# Nanobody variants against a SnoaL-like protein

The target was a SnoaL-like domain-containing protein from Bacillota. Its site spanned loops, strands and part of a helix, and mixed charged with hydrophobic side chains.

Target sequence: METSLLPKVIQHFITAANKPDPDAYVNCFSEDAIVHDEGKEWAGKAAISKWSAGHHFSVHITLEPEQHKEHEGETIVAFKVDGDFDKTGLPDPLYLDFYFQLRDDKIKQLAIRLSTGWT

Starting nanobody (VHH) sequence: QWQLVESGGGLVQAGGSLRLSCTASGFTLDDKPIGWYRQTAGNEREWVAFIFSEENIAYADSVKGRFTISRDNAKNTVYLQMNSLKPEDTAVYYCAAFEGMIRHKSGSPIYWGQGTPVTVSS

Computed backbone of the complex, before any changes:
Amino acid sequence: METSLLPKVIQHFITAANKPDPDAYVNCFSEDAIVHDEGKEWAGKAAISKWSAGHHFSVHITLEPEQHKEHEGETIVAFKVDGDFDKTGLPDPLYLDFYFQLRDDKIKQLAIRLSTGWT
Amino acid sequence: QWQLVESGGGLVQAGGSLRLSCTASGFTLDDKPIGWYRQTAGNEREWVAFIFSEENIAYADSVKGRFTISRDNAKNTVYLQMNSLKPEDTAVYYCAAFEGMIRHKSGSPIYWGQGTPVTVSS
């Protein structure tokens, strides 16, 4: 997938996620940003930093962008997800859809969902 | 102390329907990813359906359009409605609850049920 077509902040987010660079990752979010993941909310950069440390960096997650689209004011990116987590019972490969809402060149909201397949 | 119990399996003719239930005791299902799986003898357990919320549901291609997963948090129960059943749907069906999709290898358990057998005769 050609990532140069994504908004710059999302490109920086992907780069930081994969380098890995936790500070650059969190800096992609606005001060009042919210992450919705697995039915939970993480509001503000401090909470998002804790969430990313536990759910991304501690298990060495990599995000391989596969497809993207714009829908109803959101940028949606399908990622192939890998890392050092327990894969028992999960689809293999694991695909997650990241729903980005942007404001002022920052991520204002991120929702993460299991990918239902892109046609 | 904690349990997942599947029920609703049985023998049904091809083209028929069954509704499977997966009820938890000793813990709450309402914010956990829940999956349905099936297994035939000599084969690996196959993913069938997955629910996170009413808006975040996925199905294996082999069951799309025939099976529907749903959740009733008040009853601490997840359902699998199986319609238009085929002989190849014959398997032992398991539900599983996850603490989250991203789990450390030595950390979080998967809560498995005991299984409920389903036989679809031609």
């Amino acid at each position: 997938m050609e990532t140069s077509l994504l908004p710059k902040v999302i490109q920086h987010f992907i780069t930081a996620a994969n380098k890995p660079d936790p500070d650059a990752y969190v800096n992609c979010f606005s001060e009042d940003a919210i992450v919705h993941d697995e039915g939970k909310e993480w509001a503000g950069k401090a909470a998002i930093s804790k969430w990313s440390a536990g759910h991304h960096f501690s298990v060495h997650i990599t995000l391989e962008p596969e497809q993207h689209k714009e829908h109803e004011g959101e940028t949606i990116v399908a990622f192939k997800v890998d890392g050092d987590f327990d894969k028992t019972g999960l689809p293999d490969p694991l695909y997650l859809d990241f729903y980005f809402q942007l404001r002022d060149d920052k991520i204002k909201q991120l929702a993460i969902r299991l990918s239902t397949g892109w046609t | 102390q904690w349990q997942l119990v599947e029920s609703g399996g049985g023998l049904v003719q091809a083209g028929g329907s069954l509704r499977l239930s997966c009820t938890a005791s000793g813990f709450t299902l309402d914010d956990k990813p829940i999956g349905w799986y099936r297994q035939t003898a000599g084969n690996e357990r196959e993913w069938v359906a997955f629910i996170f919320s009413e808006e975040n549901i996925a199905y294996a291609d082999s069951v799309k359009g025939r099976f529907t997963i749903s959740r009733d948090n008040a009853k601490n129960t997840v359902y699998l409605q199986m319609n238009s059943l085929k002989p190849e749907d014959t398997a032992v069906y398991y539900c599983a609850a996850f603490e989250g999709m991203i789990r450390h290898k030595s950390g979080s358990p998967i809560y498995w049920g005991q299984g409920t057998p389903v036989t679809v005769s031609s």

All structures and binding effects described here were computed, not measured. Numbering is sequential along each chain and follows no antibody scheme. Residues belong to the binder unless identified as the target's. Each mutant was made from, and compared with, the best design so far, called the reference. The first reference was the starting design, which could not be placed reliably on the target.

## The CDR2 and CDR3 loops

The first mutant combined F to T at position 50 and N to R at position 56, in CDR2, with F to W at position 98 and R to E at position 103, in CDR3. These edits left the nanobody a weaker predicted binder and were dropped. Neither design had a dependable pose, so contacts could not explain the difference.

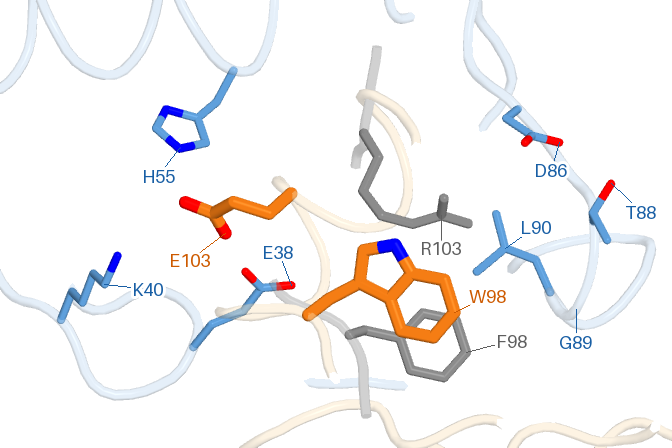
R to E at position 103 and F to W at position 98, with old side chains in gray, new ones in orange, and target residues including E38, D86 and G89 in blue. Only one of the repeated predictions is pictured each time, with dashes for its possible hydrogen bonds; the discussion ignores those that don't recur across predictions.

The mutant with E to L at position 55 and K to Y at position 105 was predicted to be less able to bind the target. Both edits removed a charge, but with the binding geometry still uncertain, the loss could not be traced to either. The starting design remained the reference.

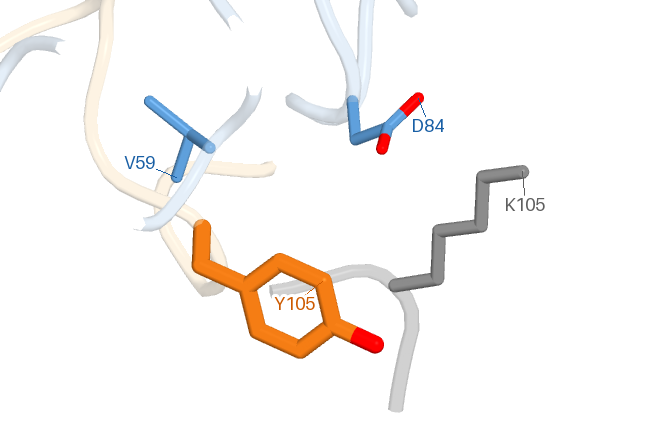
K to Y at position 105 near target V59 and D84, with the old binder laid onto the new pose.

By the model's reckoning, M to L at position 101 gave a stronger binder than the reference. A credible pose emerged, in which L101 lay against target E38 and L90 and made a backbone hydrogen bond to that glutamate. Leucine is branched and less flexible than methionine, which may have helped CDR3 settle against the target's leucine. This mutant became the reference.

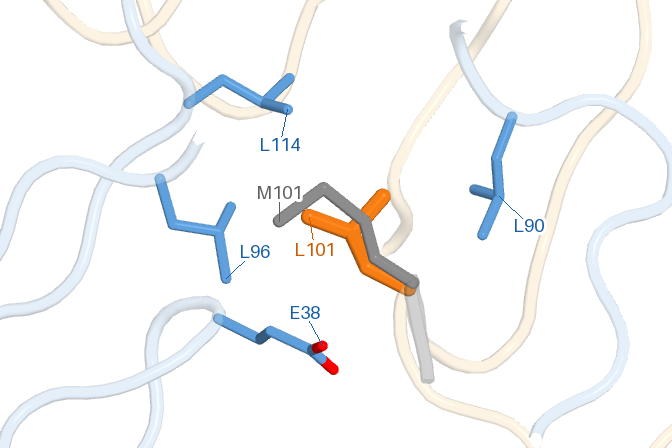
M to L at position 101, with target E38, L90, L96 and L114.

When F to K at position 50 and L to I at position 101 were introduced, computed binding weakened. In the reference, F50 had rested on target L114, and L101 on target E38 and L90; the mutant had no well-defined pose. A charge beside a hydrophobic residue may have been costly, as may branching nearer the backbone at position 101. Neither edit was kept.

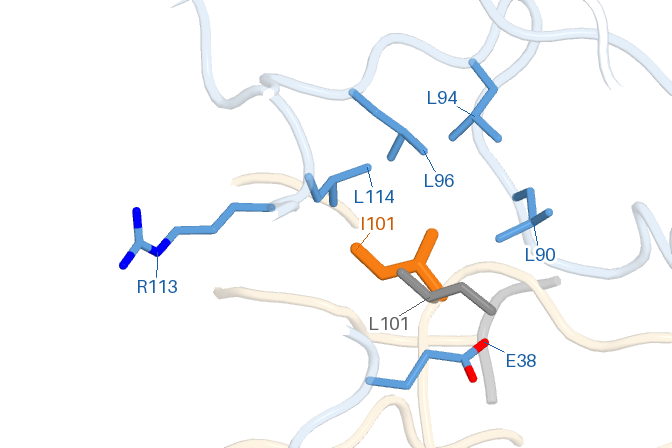
L to I at position 101, with target residues including E38, L90 and L114.

In the mutant with N to V at position 56, F to H at position 98, L to F at position 101 and R to W at position 103, the modelled interaction was greatly weakened. Previously, N56 had touched target R113, and F98 target G89. R103 had formed a salt bridge with target D86 and hydrogen bonds to the target backbone at D86 and T88. Tryptophan could not supply that charge pairing, though any of the edits might have contributed. No reliable pose remained, and the reference stood.

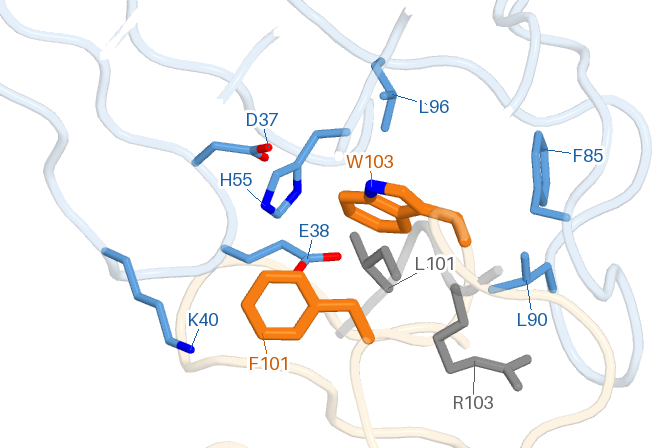
R to W at position 103 and L to F at position 101, with target residues including D37, E38, F85 and L90.

## CDR3 positions 102 and 105

Together, I to D at position 102 and K to G at position 105 left a far weaker predicted binder, which was discarded. I102 had sat among hydrophobic target residues V59, I61 and F85, while K105 had lain along target D84, F85 and D86. The mutant could not be placed with confidence. Aspartate plausibly suited the nonpolar patch poorly, and glycine removed a positive side chain from beside an acidic loop.

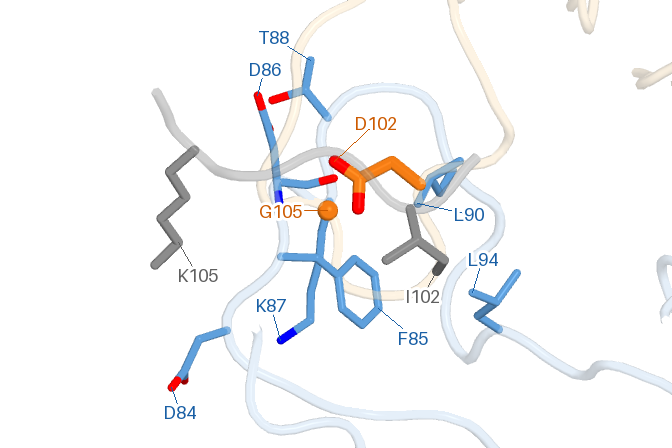
I to D at position 102 and K to G at position 105 near target D84, F85 and D86, with the mutant laid onto the earlier design's pose.

The mutant carrying only I to R at position 102 was expected to be less able to bind the target. A long, charged side chain replaced the isoleucine beside target V59, I61 and F85, and the pose became uncertain. This suggested a preference for a nonpolar residue, and I102 was retained.

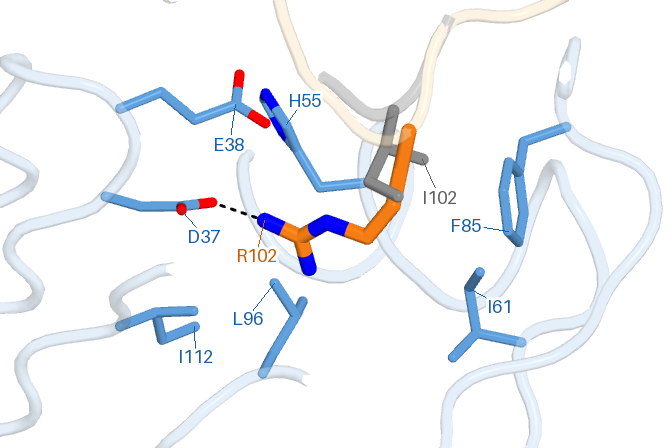
I to R at position 102, with target residues including E38, H55, I61 and F85.

According to the model, K to R at position 105 gave a weaker binder than the reference. The charge was preserved, yet the pose that had held lysine against target D84, F85 and D86 was no longer secure. The contacts offered no clear reason, and the edit was set aside.

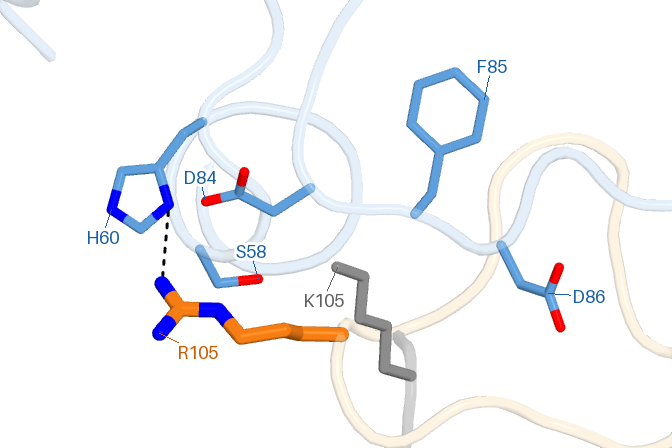
K to R at position 105, with target S58, H60, D84, F85 and D86.

## CDR1 and its neighbouring loops

When D to G at position 31 was introduced, predicted binding stayed about the same. D31, in CDR1, had made no consistent contact, and glycine only grazed target K40, as might be expected of a peripheral position. F50 gained a contact with target P91 without evident benefit, and the reference was unchanged.

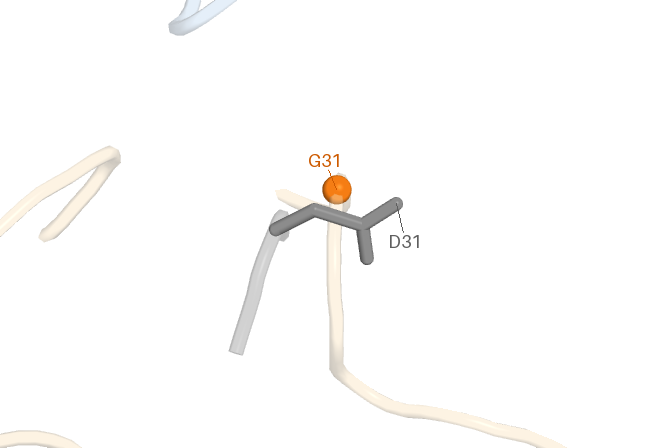
D to G at position 31, with no target residue close enough to be drawn.

In the mutant with P to F at position 33, F to L at position 52, H to R at position 104 and K to R at position 105, the computed interaction was strengthened. Where proline had lacked a stable contact, F33 reached target E38 and L114. L52 still touched target E38. R104 and R105 only brushed the target, around V59, F85 and D86, where their predecessors had sat more closely. Elsewhere, E55 gained a salt bridge with target R113, and F50 met target P91. The added aromatic surface at position 33 was a plausible contributor, but no mutant isolated it. All four edits entered the reference, including the arginine at position 105 that had fared worse alone.

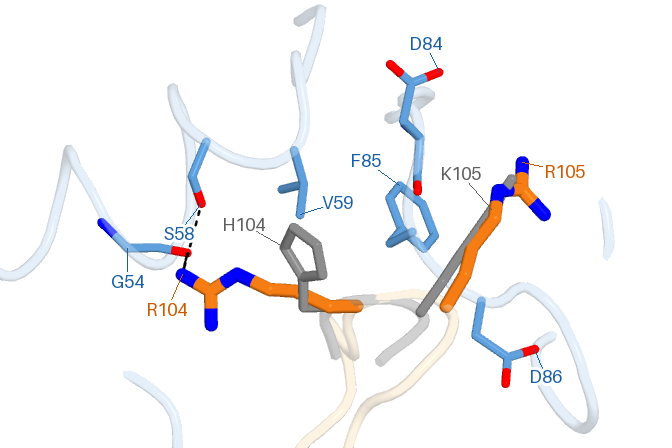
H to R at position 104 and K to R at position 105, with target residues including S58, V59, F85 and D86.

Combining F to R at position 33, F to Y at position 50, L to F at position 101 and R to G at position 105 left a much weaker binder in the model, with no trustworthy pose. F33, F50 and L101 had all gathered around target L114, the latter two also touching target L90. Adding charge, a hydroxyl and bulk may have disrupted this hydrophobic cluster. None of the edits was carried forward.

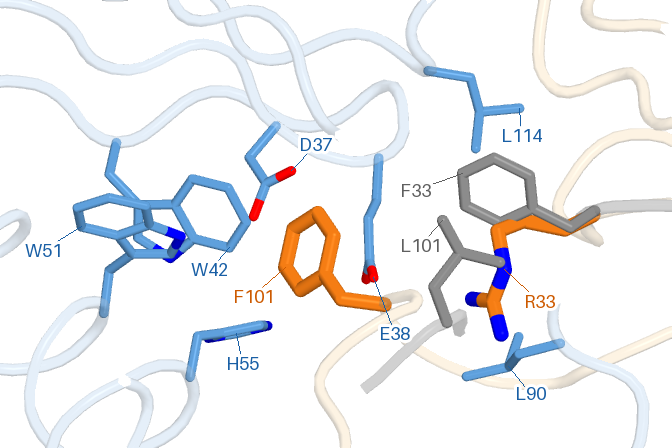
L to F at position 101 and F to R at position 33 near target E38, L90 and L114, with the mutant laid onto the earlier design's pose.

## The surface around target R113 and L114

The mutant with F to M at position 50 was predicted to be better able to bind the target, and became the reference. Phenylalanine had touched target L90, P91 and L114, whereas methionine kept only the L114 contact. The contacts alone therefore did not explain the gain; a slimmer, flexible hydrophobic chain may have fitted more easily.

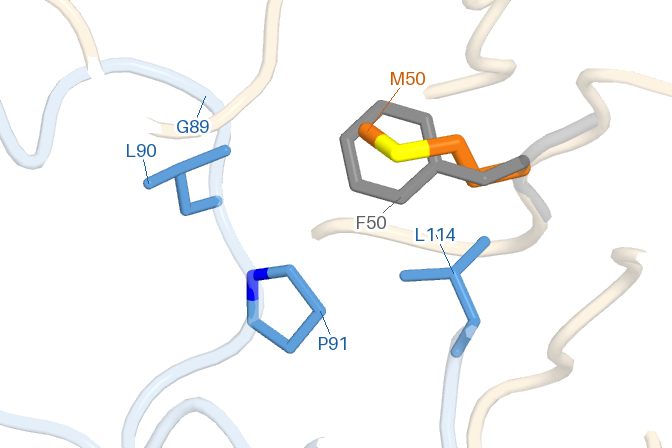
F to M at position 50, with target G89, L90, P91 and L114.

By the model's estimate, N to Y at position 56 gave a far weaker binder than the reference. Asparagine had lain against target R113 and L114 and hydrogen-bonded to the latter's backbone. Tyrosine kept only the contact with target R113, and R104 lost a hydrogen bond to target S58. A short amide apparently suited the backbone of this strand better than a large ring, and N56 was kept.

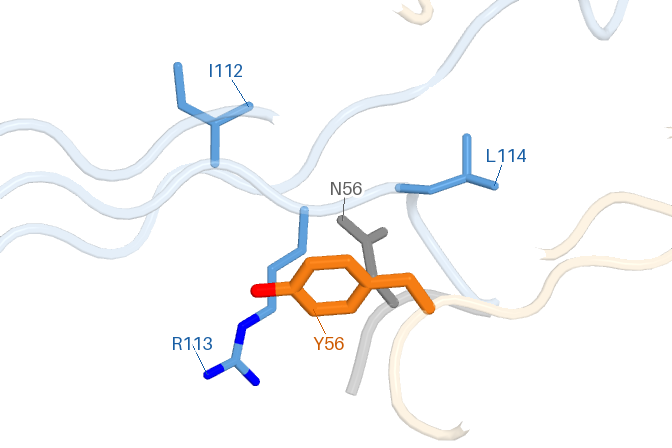
N to Y at position 56, with target I112, R113 and L114.

When N to Y at position 56 was introduced with L to Y at position 101, predicted binding fell sharply, and the pose became unreliable. Tyrosine may have been too large for the leucine's place beside target L90 and L114, but the edit at position 56 had already been very costly alone. The reference stood.

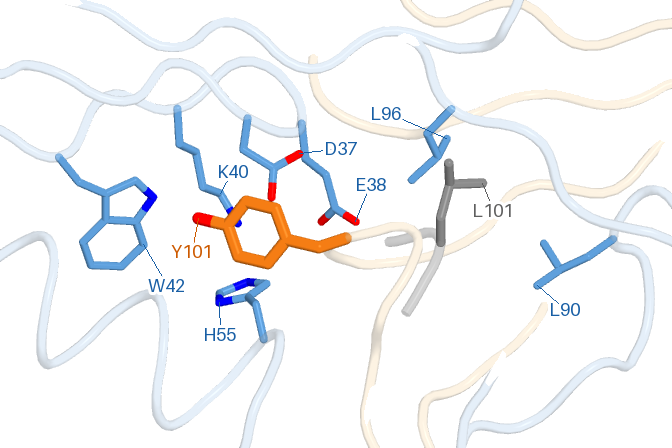
L to Y at position 101 near target E38, H55 and L90, with the mutant laid onto the earlier design's pose.

In the mutant with A to Y at position 58 and I to L at position 102, the modelled interaction was severely weakened. Alanine had touched target L114; tyrosine spread over target R113, L114 and T116, while N56 lost both its packing and its hydrogen bond there with L114. L102 met target E38, L90 and L114, with a backbone hydrogen bond to the glutamate, whereas isoleucine had faced target I61 and F85. The tyrosine may have crowded out N56, although the two edits were not tested separately. Both were dropped.

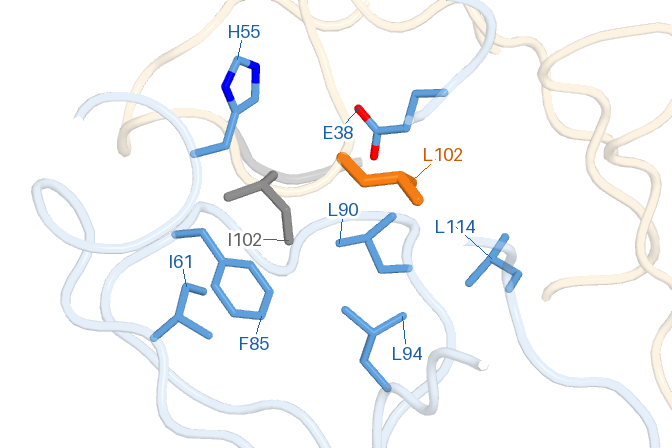
I to L at position 102, with target residues including E38, I61, F85, L90 and L114.

The edits F to V at position 33, N to T at position 56, F to V at position 98 and R to Y at position 103 left a far weaker predicted binder, in a shifted pose. Position 33 moved from target E38 and L114 to G89 and L90, and position 98 from target G89 to T88. T56 touched target L114 without the hydrogen bond. Y103 lay against target H55, giving up the arginine's bonds to target D86 and T88. R104 took over hydrogen bonding to that stretch of backbone but released target S58, while L101 lost target L114 and I102 lost target F85. The new contacts apparently did not compensate, and the reference was retained.

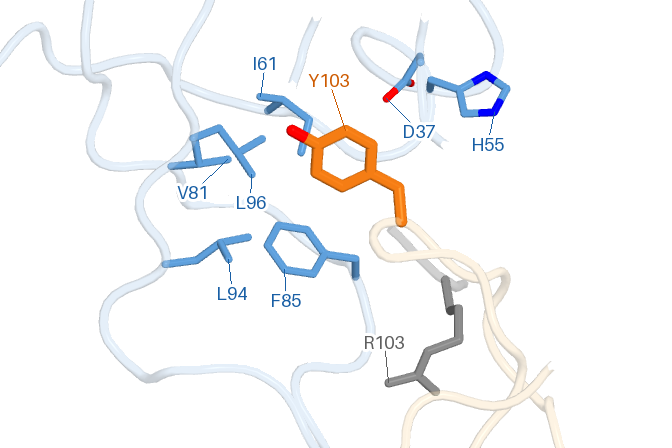
R to Y at position 103, with target residues including D37, H55, F85 and L96.

## The surface around target E38

The mutant with L to F at position 52 and L to N at position 101 was expected to be better able to bind the target. The restored F52 touched target G39 as well as E38. L101 had made a backbone hydrogen bond to target E38 and leaned on target L90 and L114; N101 instead nestled against target E38 and H55 and hydrogen-bonded to both. I102 moved from target I61 and F85 to L90, the salt bridge of R103 switched from target D86 to D37, and M50 reached target P91. A small amide may have let CDR3 use polar partners, although its share could not be separated from that of F52. Both edits entered the reference.

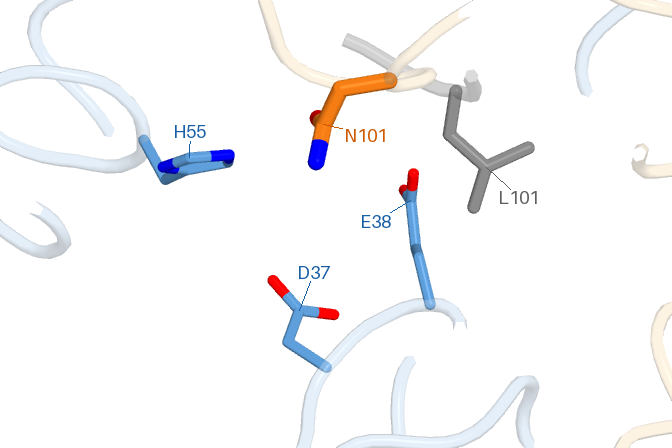
L to N at position 101 near target D37, E38 and H55, with the old binder laid onto the new pose.

By the model's reckoning, I to H at position 102 gave a much weaker binder than the reference, and it was not kept. Isoleucine had rested on target L90 and made a backbone hydrogen bond to target E38. Histidine lost both interactions and lay against target E38 and L96. M50 lost target P91 and F98 lost target L90, though R103 reached target I61 and F85 and R104 paired with target D86. The polar ring probably disturbed packing around the target's L90 loop.

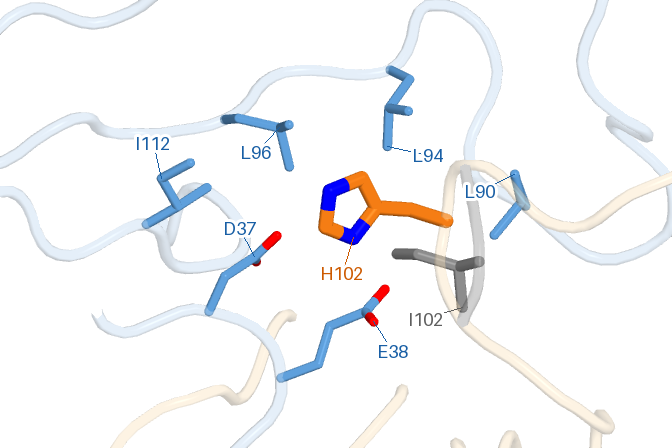
I to H at position 102, with target residues including E38, L90 and L96.

## The whole interface

The best design overall differed from the start by P to F at position 33, F to M at position 50, M to N at position 101, H to R at position 104 and K to R at position 105. It was predicted to bind far better than the start, and its interface was modelled with moderate confidence.

Final sequence: QWQLVESGGGLVQAGGSLRLSCTASGFTLDDKFIGWYRQTAGNEREWVAMIFSEENIAYADSVKGRFTISRDNAKNTVYLQMNSLKPEDTAVYYCAAFEGNIRRRSGSPIYWGQGTPVTVSS

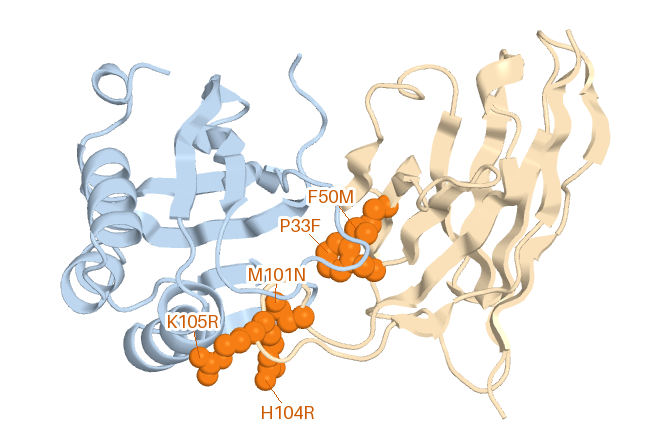
The final complex, with the target in pale blue, the binder in pale orange and the side chains that differ from the start as orange spheres.

The predictions favored hydrophobic cover over target G89, L90, P91 and L114. This came from aromatic F33 and F98, flexible M50, small A58 and aliphatic I102, supported by framework residues Y37 and W47. They also favored matched polar partners around that cover: N56 for the target backbone at L114, N101 for target E38 and H55, acidic E55 for target R113, and basic R103 for a target aspartate. F52 covered target E38 and G39.

Single edits gave the firmest support to methionine at position 50, asparagine at position 56 and isoleucine at position 102. At position 101, leucine outranked methionine, and asparagine did better still when paired with F52. The predictions disfavored tyrosine at position 56 and charged or polar residues at position 102. On the weaker evidence of combined edits, they also argued against polar residues at position 50, aromatic rings at positions 58 and 101, and replacing F33, F98 or R103.